The target was an FAD-binding domain-containing protein from Thermotogota.

Target sequence: MQVERYDVIVIGAGPAGCAASKILSENGARVLLIDKFGYDKDKGCGGGLTPKALRLLKKIFPRTRVEANPVRKLAVNYGKNGQTKKVCSLLFKNPIFYITTRSILDGELLKAAIESGLEFKKERAIAVEKSSEFFKVKTDNTEFHADYVLIAAGVFGLSLLTDKFHQKYSSIVHFKAKKLSNAASLTFFENGYVWYFPGVEKASIGSGVYSEGKQSFYKSMDNLKSTRYEIPENIDYRVTPIPDFSLDFIYKANELMDGCLLIGDSAGLVDSWTGEGISYALYSGMVAAKSIIKYRNSGLNKKYLRELQPILENLVMAVGLRNSFLRNFPEKVQLIKDKKFARLLFSYVSIFSKSIFGLGLKSYFIPGAKVRIESFKNEDGWS

Starting minibinder sequence: SKVDRLIELGKELKASGFKDEQVKEDIIDVVKELNFEEKVEAMNRLSELPFQVLTYYVYVTQKYF

Backbone model:
């Protein structure tokens, strides 16, 4: 026997791939999970888990523990004309962020996925092709066969299927620094924001801009340099692509090849306002797995896209919120001092809308999430 | 259209200083009836109204839908 046949091959061992493969394996599918890095990942992102991401993690990975620093305090600033201005400091009753390290998070999720009984191989996928009866997944070294394929290979995952069109993306720039405050900080700009996220041991500092393509690195660096953050001379910047959300892209990409689904960043599932992708990666991985289990017939991809509509509604809402938040910048940043708006922001990062169907998450509004507006402290802006 | 009606209700809500409880209830009722394509159109058009109208729409979707 020269080529192994699986029920499902999952390409990419990030949060989306681990979630999907674990659920499929627990439901009796013969799953191959492949990733070019395995446990030796050097993935970069801000490391800030939202409460809704944490709730999905607890649902999908109930026995997995991920070390994180829960953060209740958020300093808010804005930058304009090369200057930054303090707005306020918010203290929430419950944590608004849980700051972890992506290598720790992804490693724990991969461990849990492997423990579910799937096969894991350190392989670099290069192409996915459909024959009359199955999919061929080609790697640098070999070929595998499956009835279904999930592409969880990050922003460039579409390249496994086609070169005729591409996902649009922007880049975030980030680095690790000495932790000087246990408050998170956000500095808003008309084109993005700069964050300071206090982790368990080190802080994550970074910058991202909306929909700037090739210029996103330079514009992110300009915003970062206009803050008061001290940038070490020999810093090893990480540059991470973040998809630019497009509803047209999601449908076009996922209708290419019935039985092959794109999930997470490969599908472009990122909040256009906050930049968050982890909760949508977990959610789409779960939906894709459940769709395969439920709909083992032709038309799978259309049914998957229909099951995604609740989070697509949230992502469209995020575009509208971003655009309205930025209109007449920085006017709306001052609204963060309003307790009702601060509570809405907490709810926004804590729950999905009530339109989420049949996936075991309660959709609820968190009324009266307590928040206080405190005096801004110098260390909240650090350095 | 349902989206046209929603936009008119949003304008009425602003005109009342965000205080008209009947308009708030009417908005909830319209949002209940929107399909996916109508929700996409609604977000595009609501984003042109004052931010407080948009944040009420967000509140409704999180509380009721």
């Amino acid at each position: 026997m020269q080529v192994e046949r699986y029920d499902v091959i999952v390409i990419g061992a990030g949060p989306a791939g681990c979630a999907a493969s674990k659920i499929l394996s627990e439901n009796g599918a013969r799953v191959l999970l492949i990733d070019k890095f395995g446990y030796d990942k050097d993935k970069g992102c801000g490391g800030g888990l939202t409460p809704k991401a944490l709730r999905l993690l607890k649902k999908i990975f109930p026995r997995t523990r991920v070390e994180a620093n829960p953060v209740r305090k958020l300093a808010v600033n804005y930058g304009k004309n090369g200057q930054t201005k303090k707005v306020c400091s918010l203290l929430f009753k419950n944590p608004i962020f849980y700051i972890t390290t992506r290598s720790i998070l992804d490693g724990e999720l991969l461990k849990a996925a492997i423990e579910s009984g799937l096969e894991f191989k350190k392989e670099r996928a290069i192409a996915v092709e459909k024959s009359s009866e199955f999919f061929k997944v080609k790697t640098d070294n070999t070929e595998f066969h499956a009835d279904y394929v999930l592409i969880a290979a990050g922003v460039f995952g579409l390249s496994l299927l086609t070169d005729k069109f591409h996902q649009k993306y922007s880049s975030i720039v980030h680095f690790k620094a000495k932790k000087l405050s246990n408050a998170a900080s956000l500095t808003f700009f008309e084109n993005g924001y700069v964050w300071y996220f206090p982790g368990v041991e080190k802080a994550s500092i970074g910058s991202g801009v909306y929909s700037e393509g090739k210029q996103s690195f330079y514009k992110s660096m300009d915003n970062l340099k206009s803050t008061r953050y001290e940038i070490p001379e020999n810093i090893d910047y990480r540059v991470t692509p973040i998809p630019d959300f497009s509803l047209d892209f999601i449908y076009k990409a996922n209708e290419l090849m019935d039985g092959c689904l794109l999930i997470g960043d490969s599908a472009g599932l990122v909040d256009s306002w906050t930049g968050e992708g982890i909760s949508y990666a977990l959610y789409s991985g779960m939906v894709a797995a459940k769709s395969i289990i439920k709909y083992r017939n032709s038309g799978l991809n259309k049914k998957y896209l229909r099951e995604l509509q609740p989070i697509l509604e949230n992502l469209v809402m995020a575009v509208g919120l971003r655009n309205s938040f930025l209109r007449n910048f920085p006017e709306k940043v001052q609204l963060i001092k309003d307790k009702k708006f601060a509570r809405l922001l907490f709810s926004y990062v804590s729950i999905f809308s009530k339109s989420i169907f049949g996936l075991g998450l309660k959709s609820y509004f968190i009324p009266g999430a307590k928040v206080r507006i405190e005096s801004f402290k110098n260390e909240d802006g650090w350095s | 259209s349902k989206v046209d009606r929603l936009i008119e209700l949003g304008k009425e809500l602003k005109a009342s200083g965000f205080k008209d409880e009947q308009v708030k209830e009417d908005i909830i009722d319209v949002v209940k009836e929107l399909n996916f394509e109508e929700k996409v159109e609604a977000m595009n058009r609501l984003s042109e109204l004052p931010f407080q109208v948009l944040t009420y729409y967000v509140y409704v979707t999180q509380k009721y839908f």

Every structure and every judgment of binding here came from computation rather than experiment.

The first mutant carried Phe36→Leu in the binder's third helix, where the phenylalanine lay against target residues Leu247, Gln309, Leu312 and Glu313. The substitution was predicted to weaken binding, so the starting design remained the reference, the best design so far. The mutant could not be placed reliably on the target. Leucine may have been too small to cover this patch.

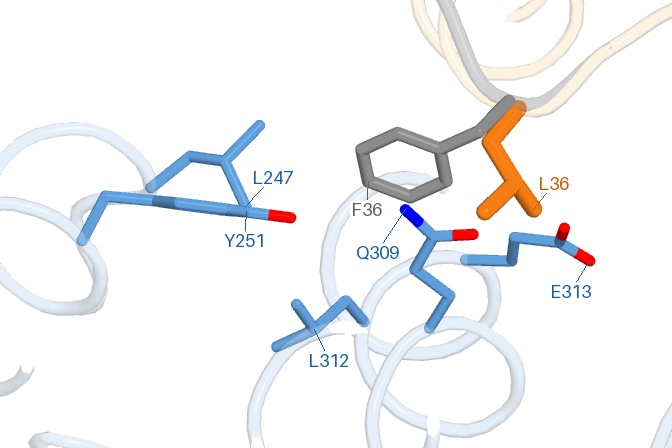
Phe36→Leu overlaid on the reference pose, with the old side chain gray, the new one orange, and target Leu247, Tyr251, Gln309, Leu312 and Glu313 blue. These views use one predicted model apiece and draw its polar contacts as dashes; the text follows the consensus of the predictions, so the two can differ.

Tyr59→Lys, in the binder's fourth helix, replaced a ring that rested on target Phe365. This mutant came out behind in the prediction. Its binding position was uncertain, but a flexible, charged side chain was plausibly a poor replacement for an aromatic one against a nonpolar partner.

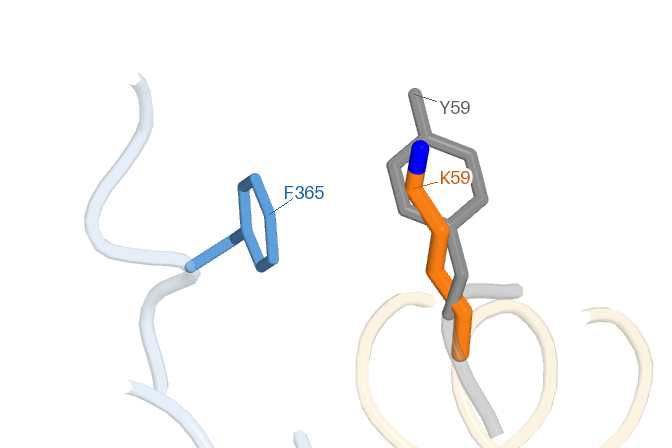
Tyr59→Lys overlaid on the reference pose, beside target Phe365.

Phe65→Gly removed the side chain of the binder's C-terminal residue, whose backbone hydrogen-bonded to the backbone of target Lys354 and Ser355. Predicted affinity was far higher, and the mutant became the reference. Gly65 kept a hydrogen bond to Ser355, and binder Gln52 gained contact with target Leu335 and Phe341. Binder Phe36 shifted from target Gln309 and Leu312 to Val316, which binder Met43 left. A smaller, more flexible terminus may have let the helices settle more favorably.

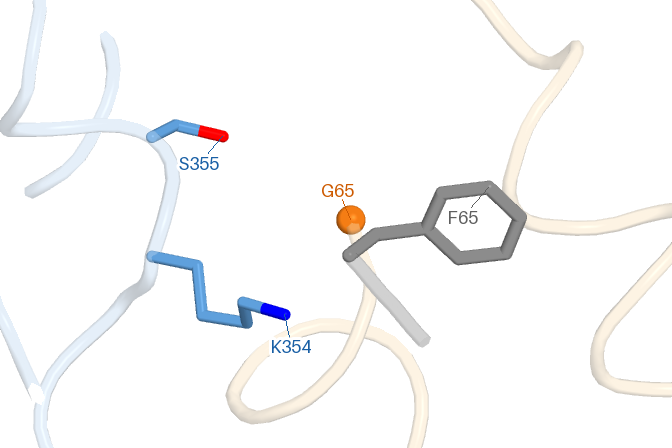
Phe65→Gly with target Lys354 and Ser355.

Gln52→Thr changed the fourth-helix residue that now lay on target Leu335 and Phe341. The mutant scored far below the reference, and no dependable model of its complex emerged. Threonine, short and polar close to the backbone, probably offered these hydrophobic residues less than glutamine's methylene groups did.

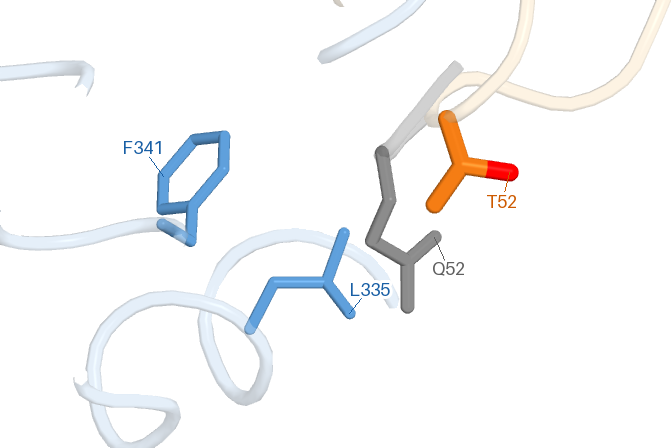
Gln52→Thr with target Leu335 and Phe341.

Lys63→Glu reversed a charge near the end of the fourth helix, where lysine only grazed target Ile351, Lys354 and Phe365. It was expected to hurt binding greatly. The glutamate met target Gly360 and Lys362 and hydrogen-bonded to the backbone of Leu361 and Lys362. Binder Phe36 returned to its earlier partners and binder Val40 gained target Leu247, but binder Gln52 lost its hydrophobic contacts. The new bonds may have drawn the binder into a poorer overall fit.

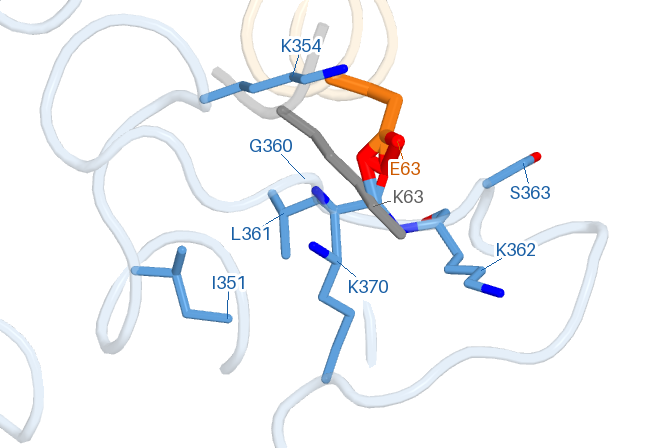
Lys63→Glu with target Ile351, Lys354, Gly360, Leu361 and Lys362.

Val30→Phe enlarged a second-helix residue that had no consistent contact with the target. Predicted affinity was far lower, and the binder's placement became uncertain. Interface contacts did not explain this, though the bulky ring might have disturbed the binder's own packing.

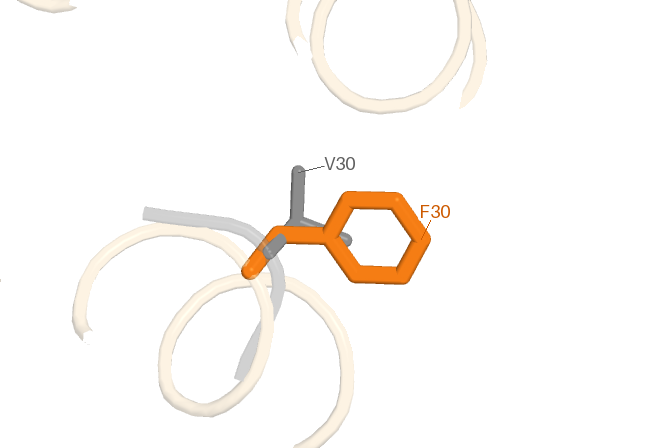
Val30→Phe, with no target residue near enough to show.

Thr55→Val exchanged a hydroxyl for a methyl group where the fourth helix met target Phe341, Leu344 and Leu345. The mutant scored level with the reference and was not retained. Valine kept the same partners, presumably because its shape resembles threonine's, while binder Phe36 traded target Val316 for Gln309.

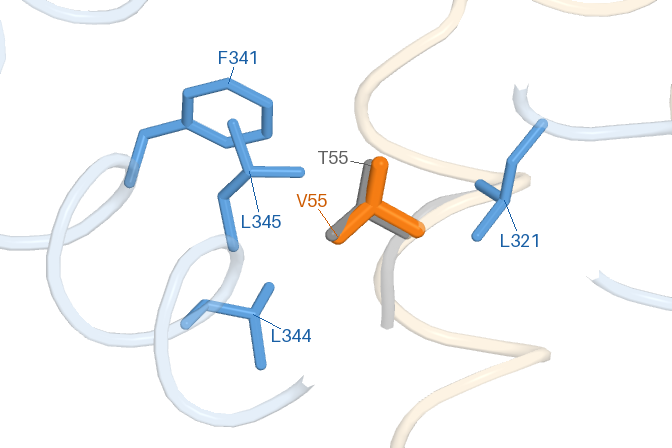
Thr55→Val with target Leu321, Phe341, Leu344 and Leu345.

Met43→Thr shortened a third-helix side chain that lay across target Met317, Gly320 and Leu321. The substitution was predicted to strengthen binding and joined Gly65 in the reference. Threonine contacted target Val316 and Met317, binder Leu54 reached target Gly320, and binder Phe36 moved from target Val316 to Gln309 and Leu312. Less bulk here probably let the surrounding residues fit the target helix more closely.

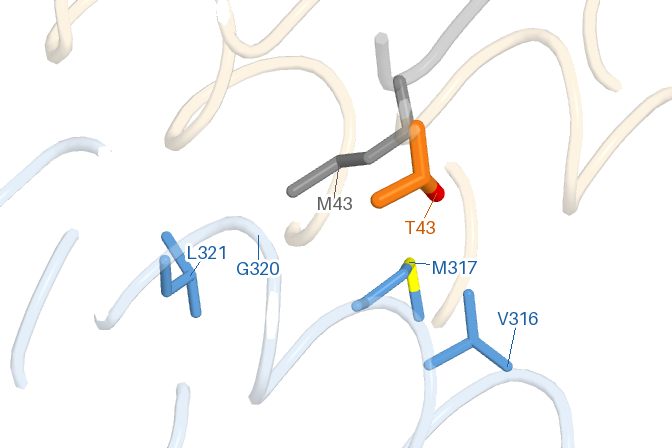
Met43→Thr with target Val316, Met317, Gly320 and Leu321.

Thr43→Ile altered the same position, now resting on target Val316 and Met317. The mutant came out behind in the prediction, so threonine stayed. Isoleucine kept only Met317. Binder Leu54 parted from target Gly320, binder Thr61 left target Met317, and binder Gln62 lost its hydrogen bond to the backbone of target Ile351. Like methionine, isoleucine may have been too large for the closest fit.

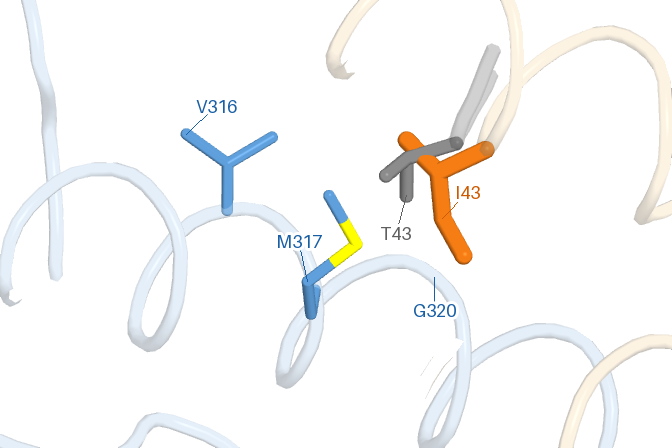
Thr43→Ile with target Val316, Met317 and Gly320.

Pro50→Asp lay in the loop between the third and fourth helices, where proline made no lasting target contact. Predicted affinity was higher, and the substitution was carried forward. Aspartate only brushed target Ser324, but binder Ser47 now sat against target Gly320 and hydrogen-bonded to its backbone and to Ser324. Binder Phe51 lost target Leu345. The benefit was probably indirect, with release of proline's backbone constraint allowing nearby residues to adjust.

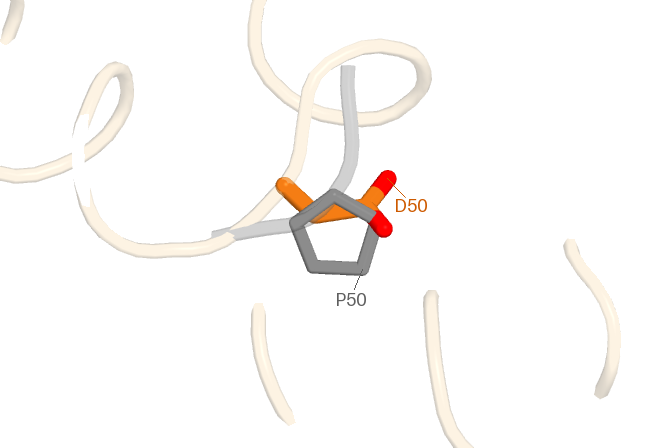
Pro50→Asp, with no target residue near enough to show.

Gln52→Ile replaced the glutamine lying on target Leu335 and Phe341. Predicted binding was essentially unchanged, and the reference stood. Isoleucine held both partners, although binder Phe51 lost a backbone hydrogen bond to target Ser324. Since isoleucine branches like threonine, the earlier threonine result more likely reflected limited reach or nonpolar surface than branching.

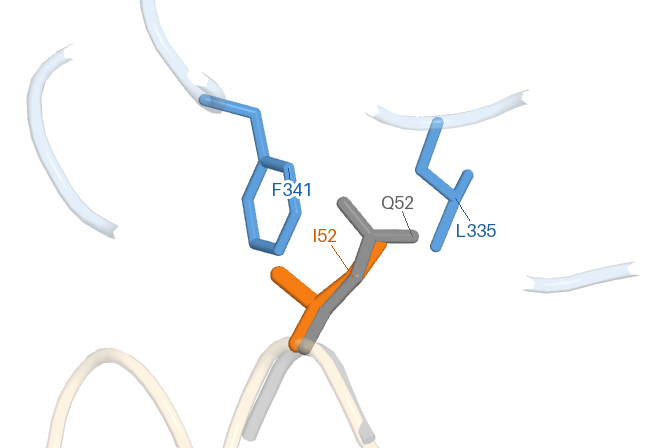
Gln52→Ile with target Leu335 and Phe341.

Thr61→Val removed a hydroxyl from a fourth-helix residue touching target Met317. It was expected neither to help nor to hurt, and was not kept. Valine made the same contact, suggesting that shape mattered more than polarity here.

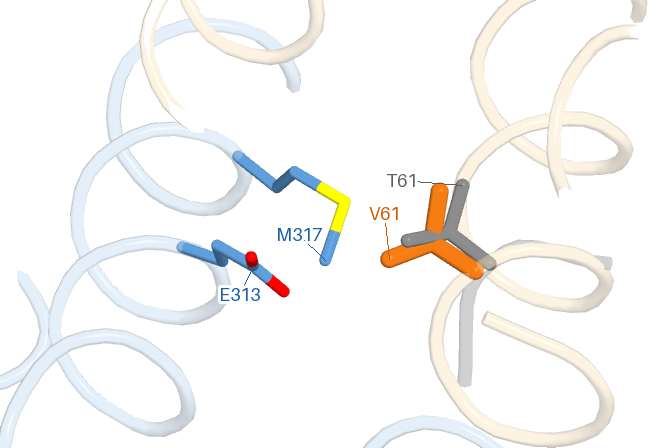
Thr61→Val with target Glu313 and Met317.

Gln62→Ile replaced a fourth-helix side chain that touched target Ile351 and hydrogen-bonded to its backbone. The prediction was about even, leaving the reference in place. Isoleucine gave up that bond but nestled against target Tyr348, Ile351 and Ser353, and a backbone bond to target Lys354 persisted. Elsewhere, binder Phe18 replaced binder Tyr56 on target Leu344, while binder Phe51 and Tyr59 reached target Leu335 and Ser347, respectively. Added packing may have offset the lost hydrogen bond.

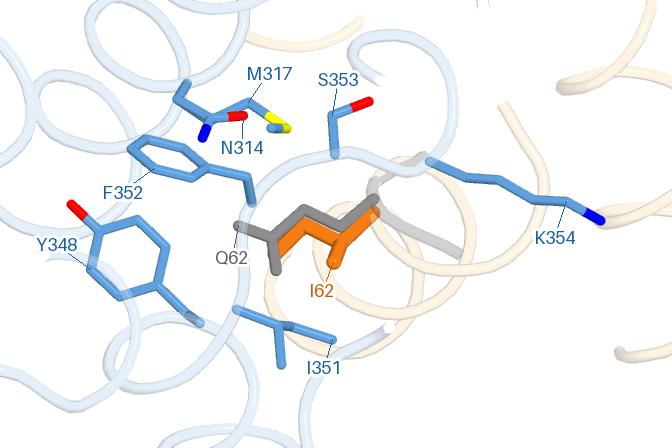
Gln62→Ile with target Tyr348, Ile351, Phe352, Ser353 and Lys354.

Thr55→Val recurred, now alongside Thr43 and Asp50, with the original threonine still on target Phe341, Leu344 and Leu345. Predicted affinity again held about steady, and threonine remained. Valine preserved the local packing, though binder Phe51 and Gln62 lost backbone hydrogen bonds to target Ser324 and Lys354, respectively. The hydroxyl appeared dispensable in both backgrounds.

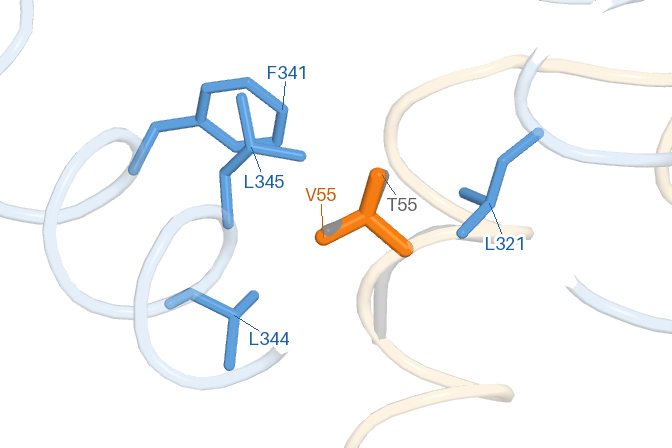
Thr55→Val amid target Leu321, Phe341, Leu344 and Leu345.

Lys63→Val removed the charge from a residue that now only skimmed target Lys354. The mutant scored on a par with the reference and was set aside. Valine made glancing contact with target Ile351, Lys354, Tyr364 and Phe365. A positive charge therefore seemed unnecessary, and glutamate's earlier penalty probably arose from what it introduced.

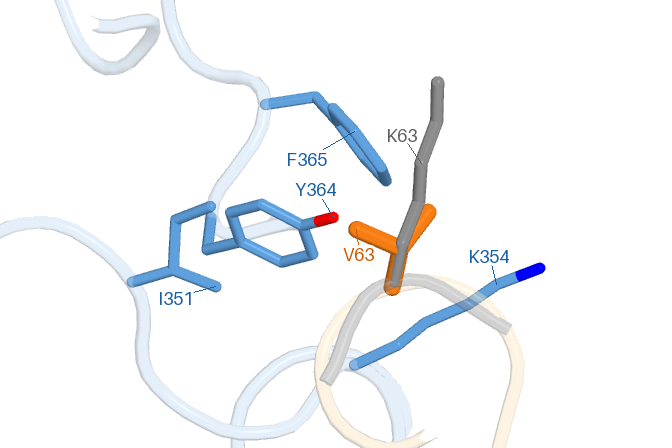
Lys63→Val with target Ile351, Lys354, Tyr364 and Phe365.

Leu54→Asp changed a fourth-helix residue seated on target Gly320 and Leu321. It was predicted to weaken binding sharply. Aspartate scarcely reached those residues or target Ser324, and binder Ser47 lost its hydrogen bond to Gly320. Binder Phe18 and Phe51 gained target Leu344 and Leu335, respectively, but this apparently could not repay the cost of losing leucine's packing and placing a charge beside a nonpolar surface.

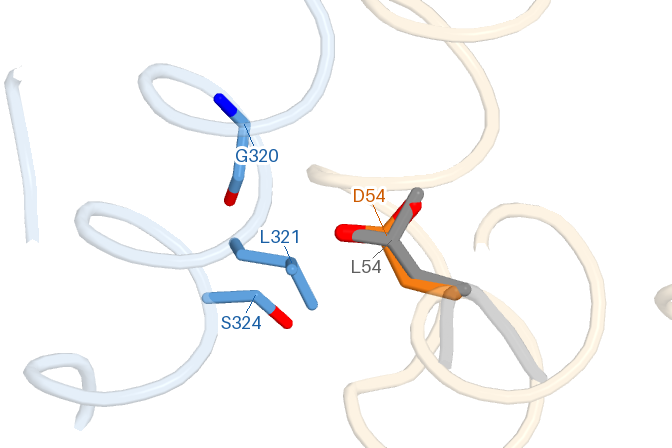
Leu54→Asp with target Gly320, Leu321 and Ser324.

The best design overall combined Met43→Thr, Pro50→Asp and Phe65→Gly. Its interface was modelled with confidence, and it came out far ahead of the start in the prediction.

Final sequence: SKVDRLIELGKELKASGFKDEQVKEDIIDVVKELNFEEKVEATNRLSELDFQVLTYYVYVTQKYG

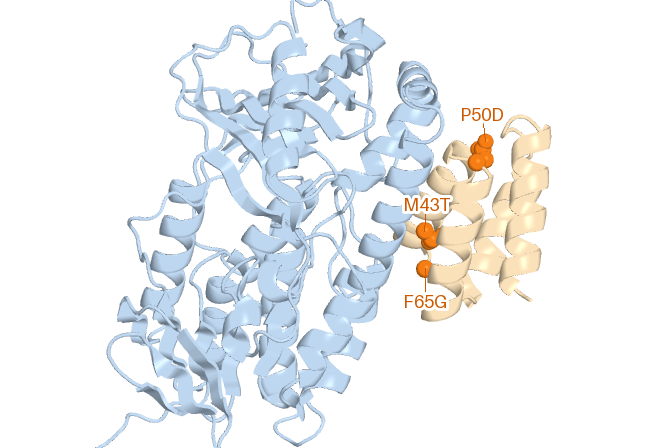
The final complex, with the target pale blue, the binder pale orange, and Met43→Thr, Pro50→Asp and Phe65→Gly marked by orange spheres.

Against this target, the predictions favored a largely hydrophobic face built from the binder's third and fourth helices. Binder Phe36 covered target Leu247 and Leu312, while binder Phe51, Leu54 and Val58 gathered around target Leu321. Binder Lys39 and Glu48 formed salt bridges with target Glu313 and Arg327, respectively, although these, like Phe51 and Val58, were never varied.

The preferred binder had aromatic rings at 36 and 59, leucine at 54, compact threonine at 43, and enough reach at 52, from glutamine or isoleucine, to meet target Leu335 and Phe341. Aspartate in the loop at 50 and glycine at the terminus were also favored, probably for letting other residues settle. Valine was tolerated at 55, 61 and 63, as was isoleucine at 62, without predicted gain. The predictions argued against acidic residues at 54 and 63, lysine at 59, leucine at 36, threonine at 52, and added bulk at 30 or 43.